# Nanobody edits against a Bacillaceae winged helix-turn-helix regulator

The target is a winged helix-turn-helix transcriptional regulator from Bacillaceae.

Target sequence: MGMATTKQPDLFHALGDPTRRQLLQLLMQSSEPIVSICEHFNTSRTAVVKHLQVLLDAGLVTKEKQGRQTIFHLSPEPLSTAFEWLSQFEPFWEQKLNALDDYLSTMEKEK

Starting nanobody, numbered sequentially along the chain: QVQLVESGGGLVQAGGSLRLSCAASGFTSGYLLYRWYRQAPGKEREWVAAIFSVSGNTYYADSVKGRFTISRDNAKNTVYLQMNSLKPEDTAVYYCNVLELVQLFGFEDYWGQGTQVTVSA

Structure prediction before any mutation:
């Protein structure tokens, strides 16, 4: 085992909790202040903040102060990395035969 | 709702250049994979090039590498295909396609109606 122990965002750990996935789904639609985010969940504000901190540490979201409010934004780059990885599995999620052929040709050329 | 409108096709002499555009609108997310495909008469549709909207990573079919360049204008949600050193075998209808990440694990794809490119000898 030659792997160094480094602090890297762990996208899968961040995505492993259902509440954090729901937070990301919400933020995919629009940026939200903390008050608005908390209104979407039947849990304590403290629990929501803890989940947002995990997402912040993973780089999946950012925060911005606007006056007295804190606005949370989806960070586009980490989710784009996941999208690029997930797009390789398009044939398993789509039932269009023509799209399957095109997808496989794209993957081969990237090698 | 989602619309893809290709433009920029036409007739050009071999060795010439054309720039295709695909104006895209109506997407619900910013996570898009733009793709160009082409279909010559009597042939199967083939992939040409791709670009990811956020990362900007680009990919090309071997038949067009070094001659074609895909690019994106983020402000206009428009993807371009710059086609240089055109050959008669590049003659085809060129289609814009977009794969959209619509939810965390949900994908949808969309097709334009195509634009004709004809390269004369």

Every structure and outcome here is a prediction, with no binding measurements behind it.

## V54S and L104Y

Binder V54 in CDR2 rests against target P76, E77 and S80, while L104 in CDR3 touches target R21 and hydrogen bonds to Q25 through its backbone. Predicted binding is much weaker than for the starting design. The mutant has no reliable pose. Serine offers less nonpolar surface and tyrosine may be too bulky, but either edit could be responsible.

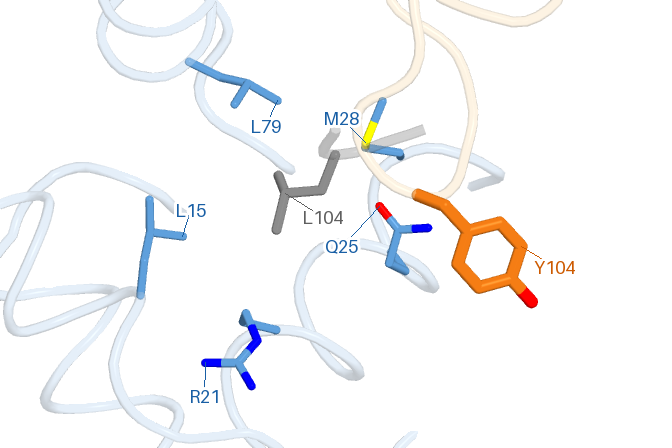
L104Y (old side chain gray, new orange), overlaid on the earlier pose near target R21, Q25 and L79 (blue). These views use one predicted model apiece and draw its polar contacts as dashes; the description keeps to bonds found in a majority of the models.

## S55N and Y59H

In CDR2, S55 hydrogen bonds to target E84, which binder Y59 only grazes. The pair is predicted to diminish binding. The model cannot place this mutant with confidence. Asparagine can donate a hydrogen bond too, but its extra length may spoil the geometry, and Y59H could also contribute.

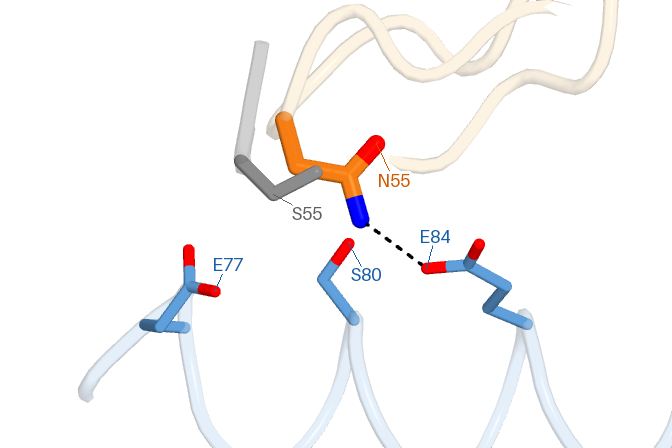
S55N with target E77, S80 and E84.

## L101Y and F105Y

Two CDR3 residues change: L101 lies against target L79 and F83, and F105 against target L86. The result is a large predicted loss. No dependable pose emerges. Both edits bring a hydroxyl to a greasy surface, where it may lack a partner, and position 101 also grows.

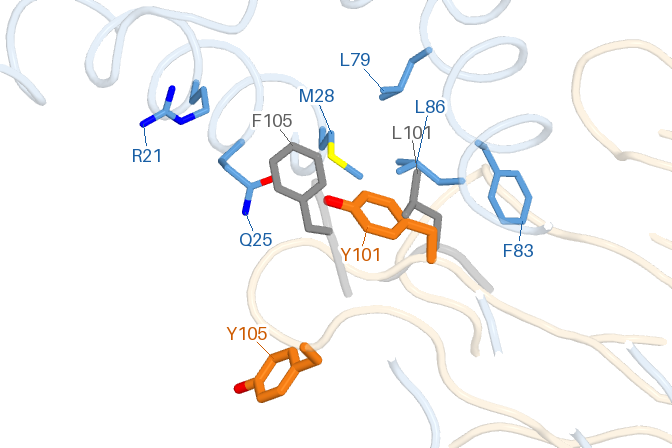
L101Y and F105Y overlaid on the earlier pose, with target L79, F83 and L86.

## Y31N

Y31 in CDR1 spans target L74, P76, L79, S80 and F83. Asparagine here is predicted to be highly damaging. The binding mode becomes uncertain, probably because a small polar amide cannot cover this mostly hydrophobic patch as a ring does.

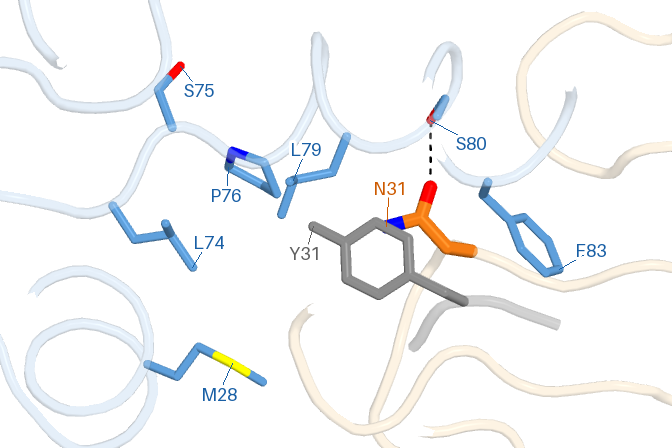
Y31N with target L74, P76, L79, S80 and F83.

## R35W and F105V

Binder R35 forms a salt bridge with target E90, and F105 contacts target L86. With both replaced, predicted binding is far weaker. There is no trustworthy pose to inspect. Tryptophan cannot supply the positive charge and valine has less reach than phenylalanine, so both are plausible causes.

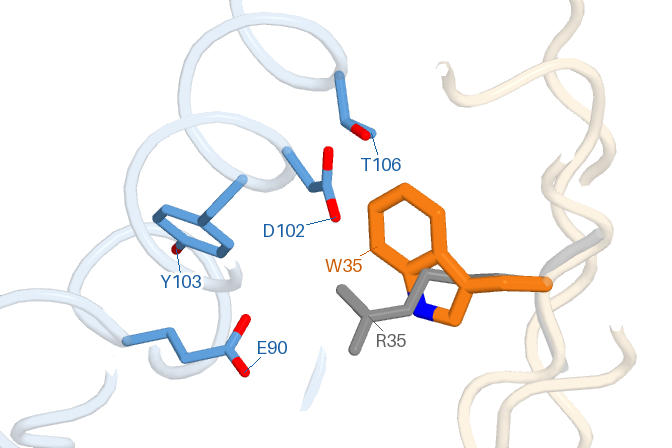
R35W overlaid on the earlier pose, with target E90, D102, Y103 and T106.

## S55N and L101E

These edits replace S55, a hydrogen bond partner of target E84, and L101, which sits on target L79 and F83. Together they are predicted to diminish binding sharply. The mutant does not dock convincingly. Burying a carboxylate against hydrophobic residues is usually costly, although L101E is not tested apart from S55N.

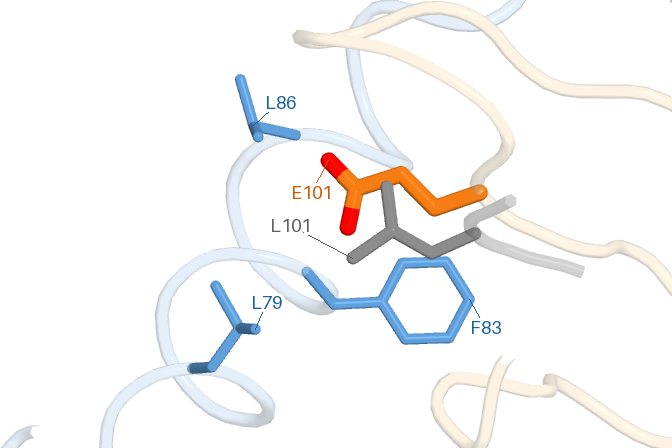
L101E overlaid on the earlier pose, with target L79, F83 and L86.

## F52H and F105D

F52 in CDR2 leans on target F83 and E84, and binder F105 on target L86. A large predicted loss follows. The pose is unresolved. Both phenylalanines give way to more polar residues, which likely pack poorly against the target's helix.

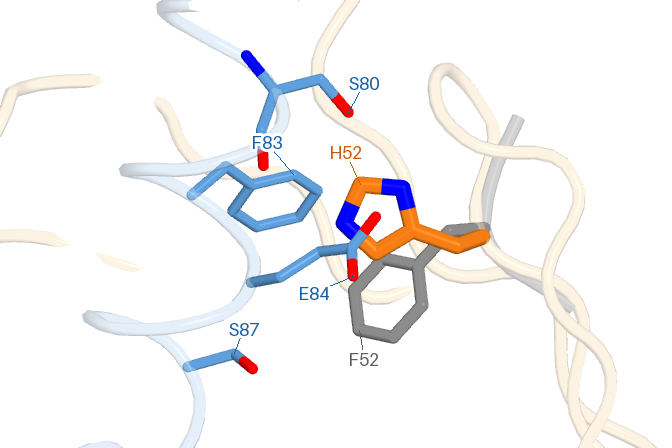
F52H overlaid on the earlier pose, with target S80, F83, E84 and S87.

## Y31F and D109K

Binder Y31 covers target L74, P76, L79, S80 and F83, whereas D109 in CDR3 has no stable contact. This pair is predicted to boost binding, and the mutant replaces the starting design as the current lead.

F31 keeps the same partners, so the hydroxyl appears dispensable. K109 forms salt bridges with target E90 and E94 and also packs against E94. Swapping a negative charge for a positive one beside two glutamates is an attractive explanation, but neither edit is tested alone.

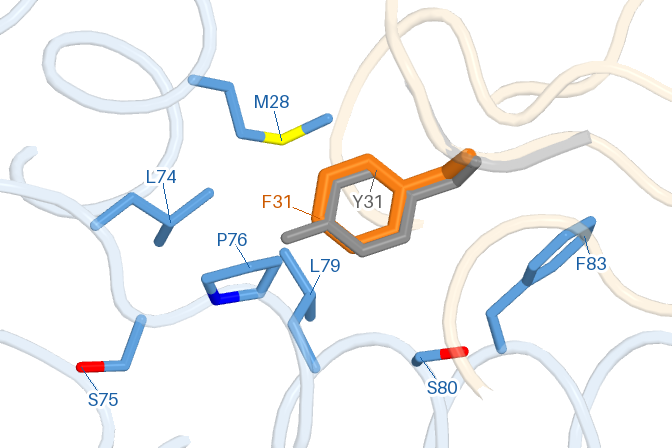
Y31F with target L74, P76, L79, S80 and F83.

## F31L

The current lead's F31 lies across target L74, P76, L79, S80 and F83. With leucine, predicted binding is weaker. L31 still reaches target L79 and S80 but loses L74, P76 and F83. Hydrophobicity alone seems insufficient here, since the site apparently needs the breadth of a ring.

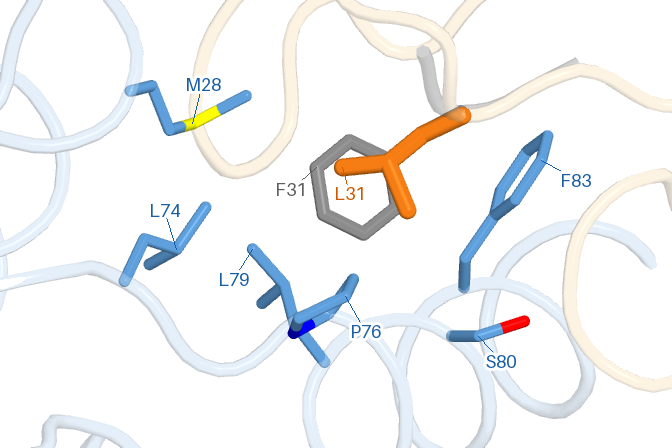
F31L with target L74, P76, L79, S80 and F83.

## V54I

Binder V54 sits against target P76, E77 and S80. Isoleucine is predicted to be tolerated, with essentially no change, so the current lead keeps valine. I54 touches the same residues, suggesting that the extra carbon fits but finds nothing useful to do.

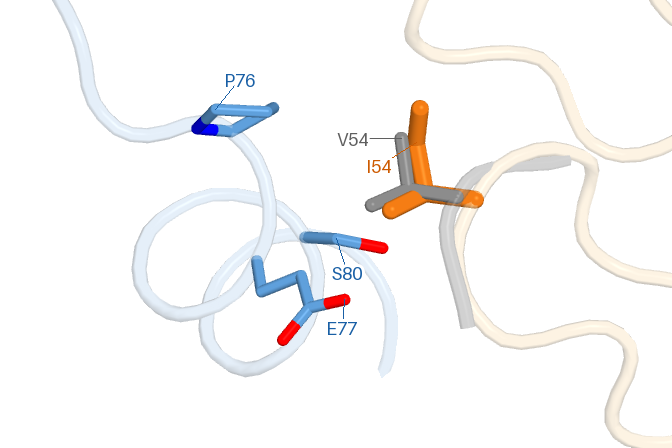
V54I with target P76, E77 and S80.

## L104I

In the current lead, L104 contacts target R21, Q25 and L79. Its isomer is predicted to be advantageous, and the edit is carried forward. I104 keeps target R21 and L79, adds L24 and makes a backbone hydrogen bond to Q25, though binder L101 loses a contact with target M28. Branching closer to the backbone may fit this spot between the target's helices more snugly.

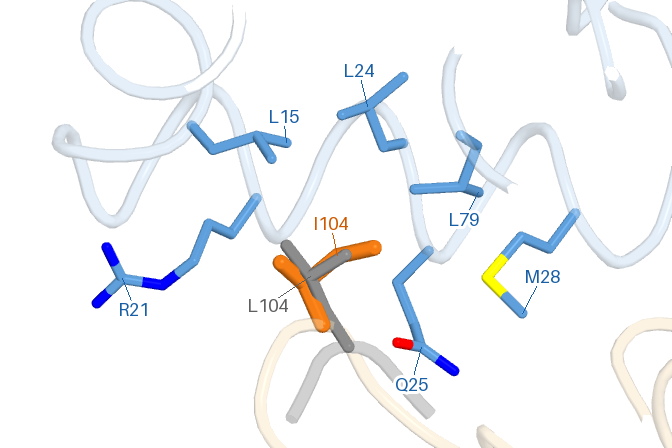
L104I with target R21, L24, Q25, M28 and L79.

## I104T

Binder I104 nestles against target R21, L24 and L79, with its backbone bonded to Q25. Threonine gives a predicted loss. T104 merely brushes target Q25, and its neighbours shift. Binder F105 trades target L86 for Q25, while binder L99 and Q103 pick up target S87 and M28, respectively. Threonine branches like isoleucine, so nonpolar bulk probably matters as well as shape.

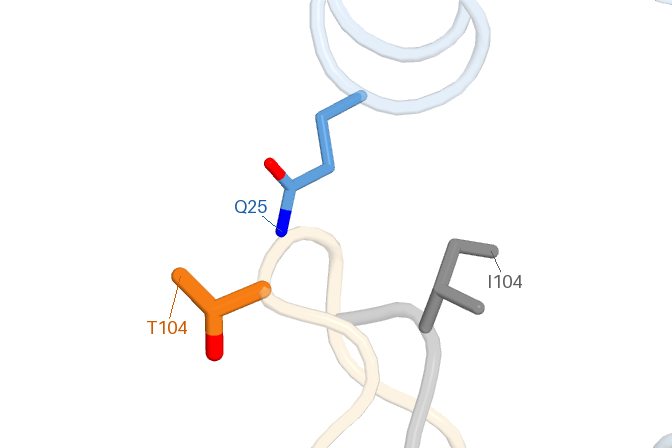
I104T near target Q25, with the old binder overlaid on the new pose.

## L32P

L32 in CDR1 makes only glancing contact with target F83. Predicted binding is much weaker with proline. No clear pose is found, and so faint a contact hardly explains the loss. Proline restricts the backbone and removes its amide hydrogen, which may displace the adjacent binder residues F31 and L33.

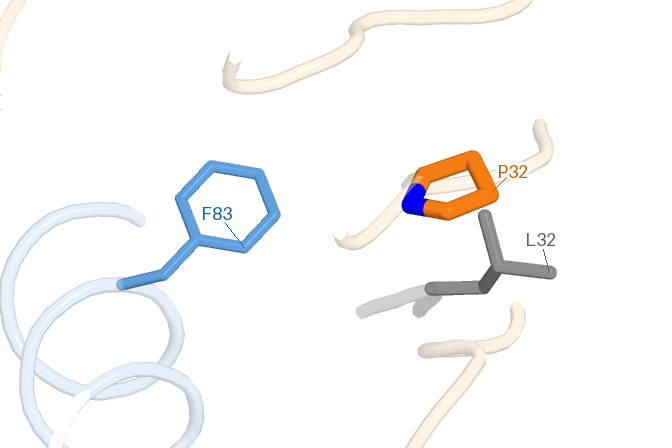
L32P with target F83.

## F52V and V54A

Binder F52 now contacts target F83, E84 and S87, and V54 contacts target P76, E77 and S80. Shrinking both is predicted to be very damaging. The model settles on no firm arrangement. Both replacements are nonpolar, so lost volume in CDR2 is the likely problem, though its split between the edits is unknown.

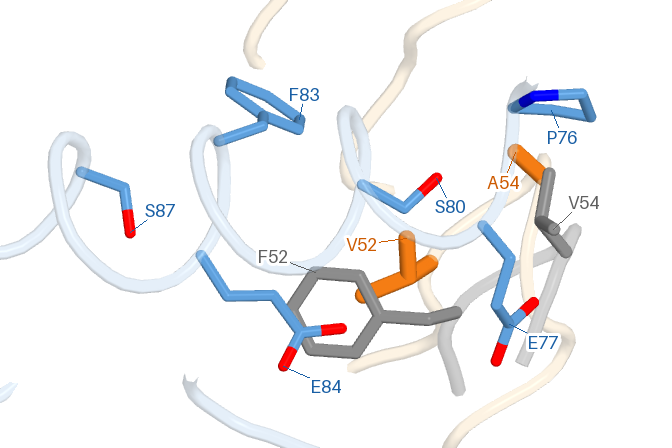
F52V and V54A with target P76, E77, S80, F83, E84 and S87.

## F31K

Binder F31 occupies the patch formed by target L74, P76, L79, S80 and F83. Lysine is predicted to diminish binding greatly. The mutant's placement is unreliable. A thin, charged chain probably cannot stand in for a ring, and unlike the site at binder position 109, this patch offers no acidic partner.

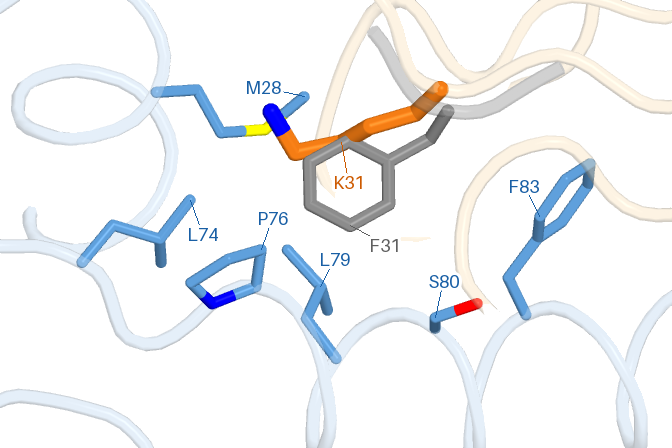
F31K overlaid on the earlier pose, with target L74, P76, L79 and F83.

## L101N and Q103R

In CDR3, L101 touches target L79 and F83, and Q103 touches target Q25. The mutant shows a large predicted loss. N101 retains target F83 but not L79, and R103 only skims target Q25 and M28. Both positions lose packing, so the cost may be shared.

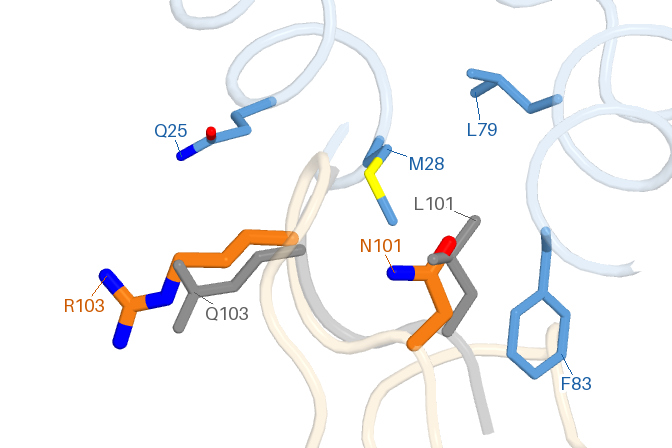
L101N and Q103R with target Q25, M28, L79 and F83.

## L33P

L33 in CDR1 presses against target F83. Proline here leaves predicted binding far weaker. The complex cannot be modelled with confidence. The edit removes the leucine that meets F83 and may also distort the binder's backbone.

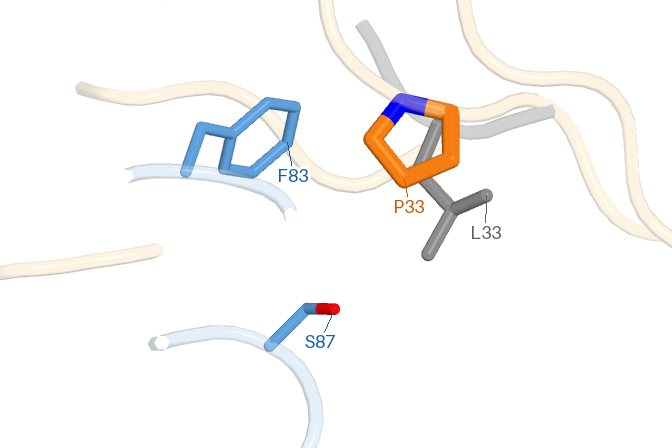
L33P overlaid on the earlier pose, with target F83 and S87.

## L101M

Binder L101 rests on target L79 and F83. With methionine, predicted binding is stronger, and this mutant becomes the current lead. M101 has the same partners, so the contacts do not explain the gain. A flexible, unbranched, nonpolar chain may simply settle against them more comfortably.

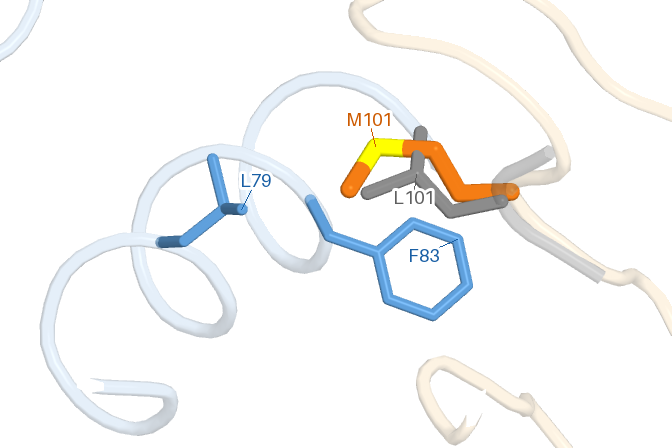
L101M with target L79 and F83.

## The final design

The best design carries Y31F, L101M, L104I and D109K. Its predicted binding is much stronger than at the start, although confidence in the modelled interface is only moderate.

Final sequence: QVQLVESGGGLVQAGGSLRLSCAASGFTSGFLLYRWYRQAPGKEREWVAAIFSVSGNTYYADSVKGRFTISRDNAKNTVYLQMNSLKPEDTAVYYCNVLEMVQIFGFEKYWGQGTQVTVSA

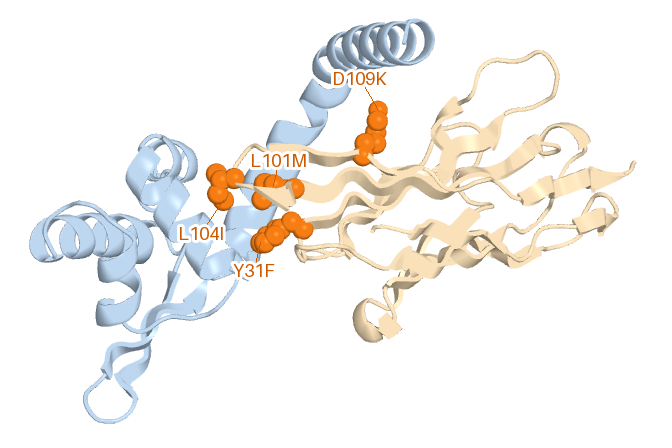
The final complex, with the target pale blue, the binder pale orange and the side chains changed from the start as orange spheres.

## What this target wants

The predictions favor nonpolar coverage of the helical surface around target L79, F83 and L86. Binder position 31 does best with an aromatic ring, 101 with methionine and 104 with isoleucine, while 54 accepts valine or isoleucine. Binder L33, F52, L99 and F107 also gather around target F83, and F105 reaches target L15, R21 and L86. The evidence for keeping phenylalanine at 52 and 105 comes only from double mutants.

At the acidic edge, the models favor positive charges at binder 35 and 109, facing target E90 and, for 109, E94. They also retain hydrogen bonds from binder S55 and N57 to target E84, and from the CDR3 backbone to target Q25. None of these polar contacts is tested in isolation.

The predictions argue against polar or charged side chains on the hydrophobic patch, smaller ones at binder 31 or at 52 and 54 together, and proline at 32 or 33.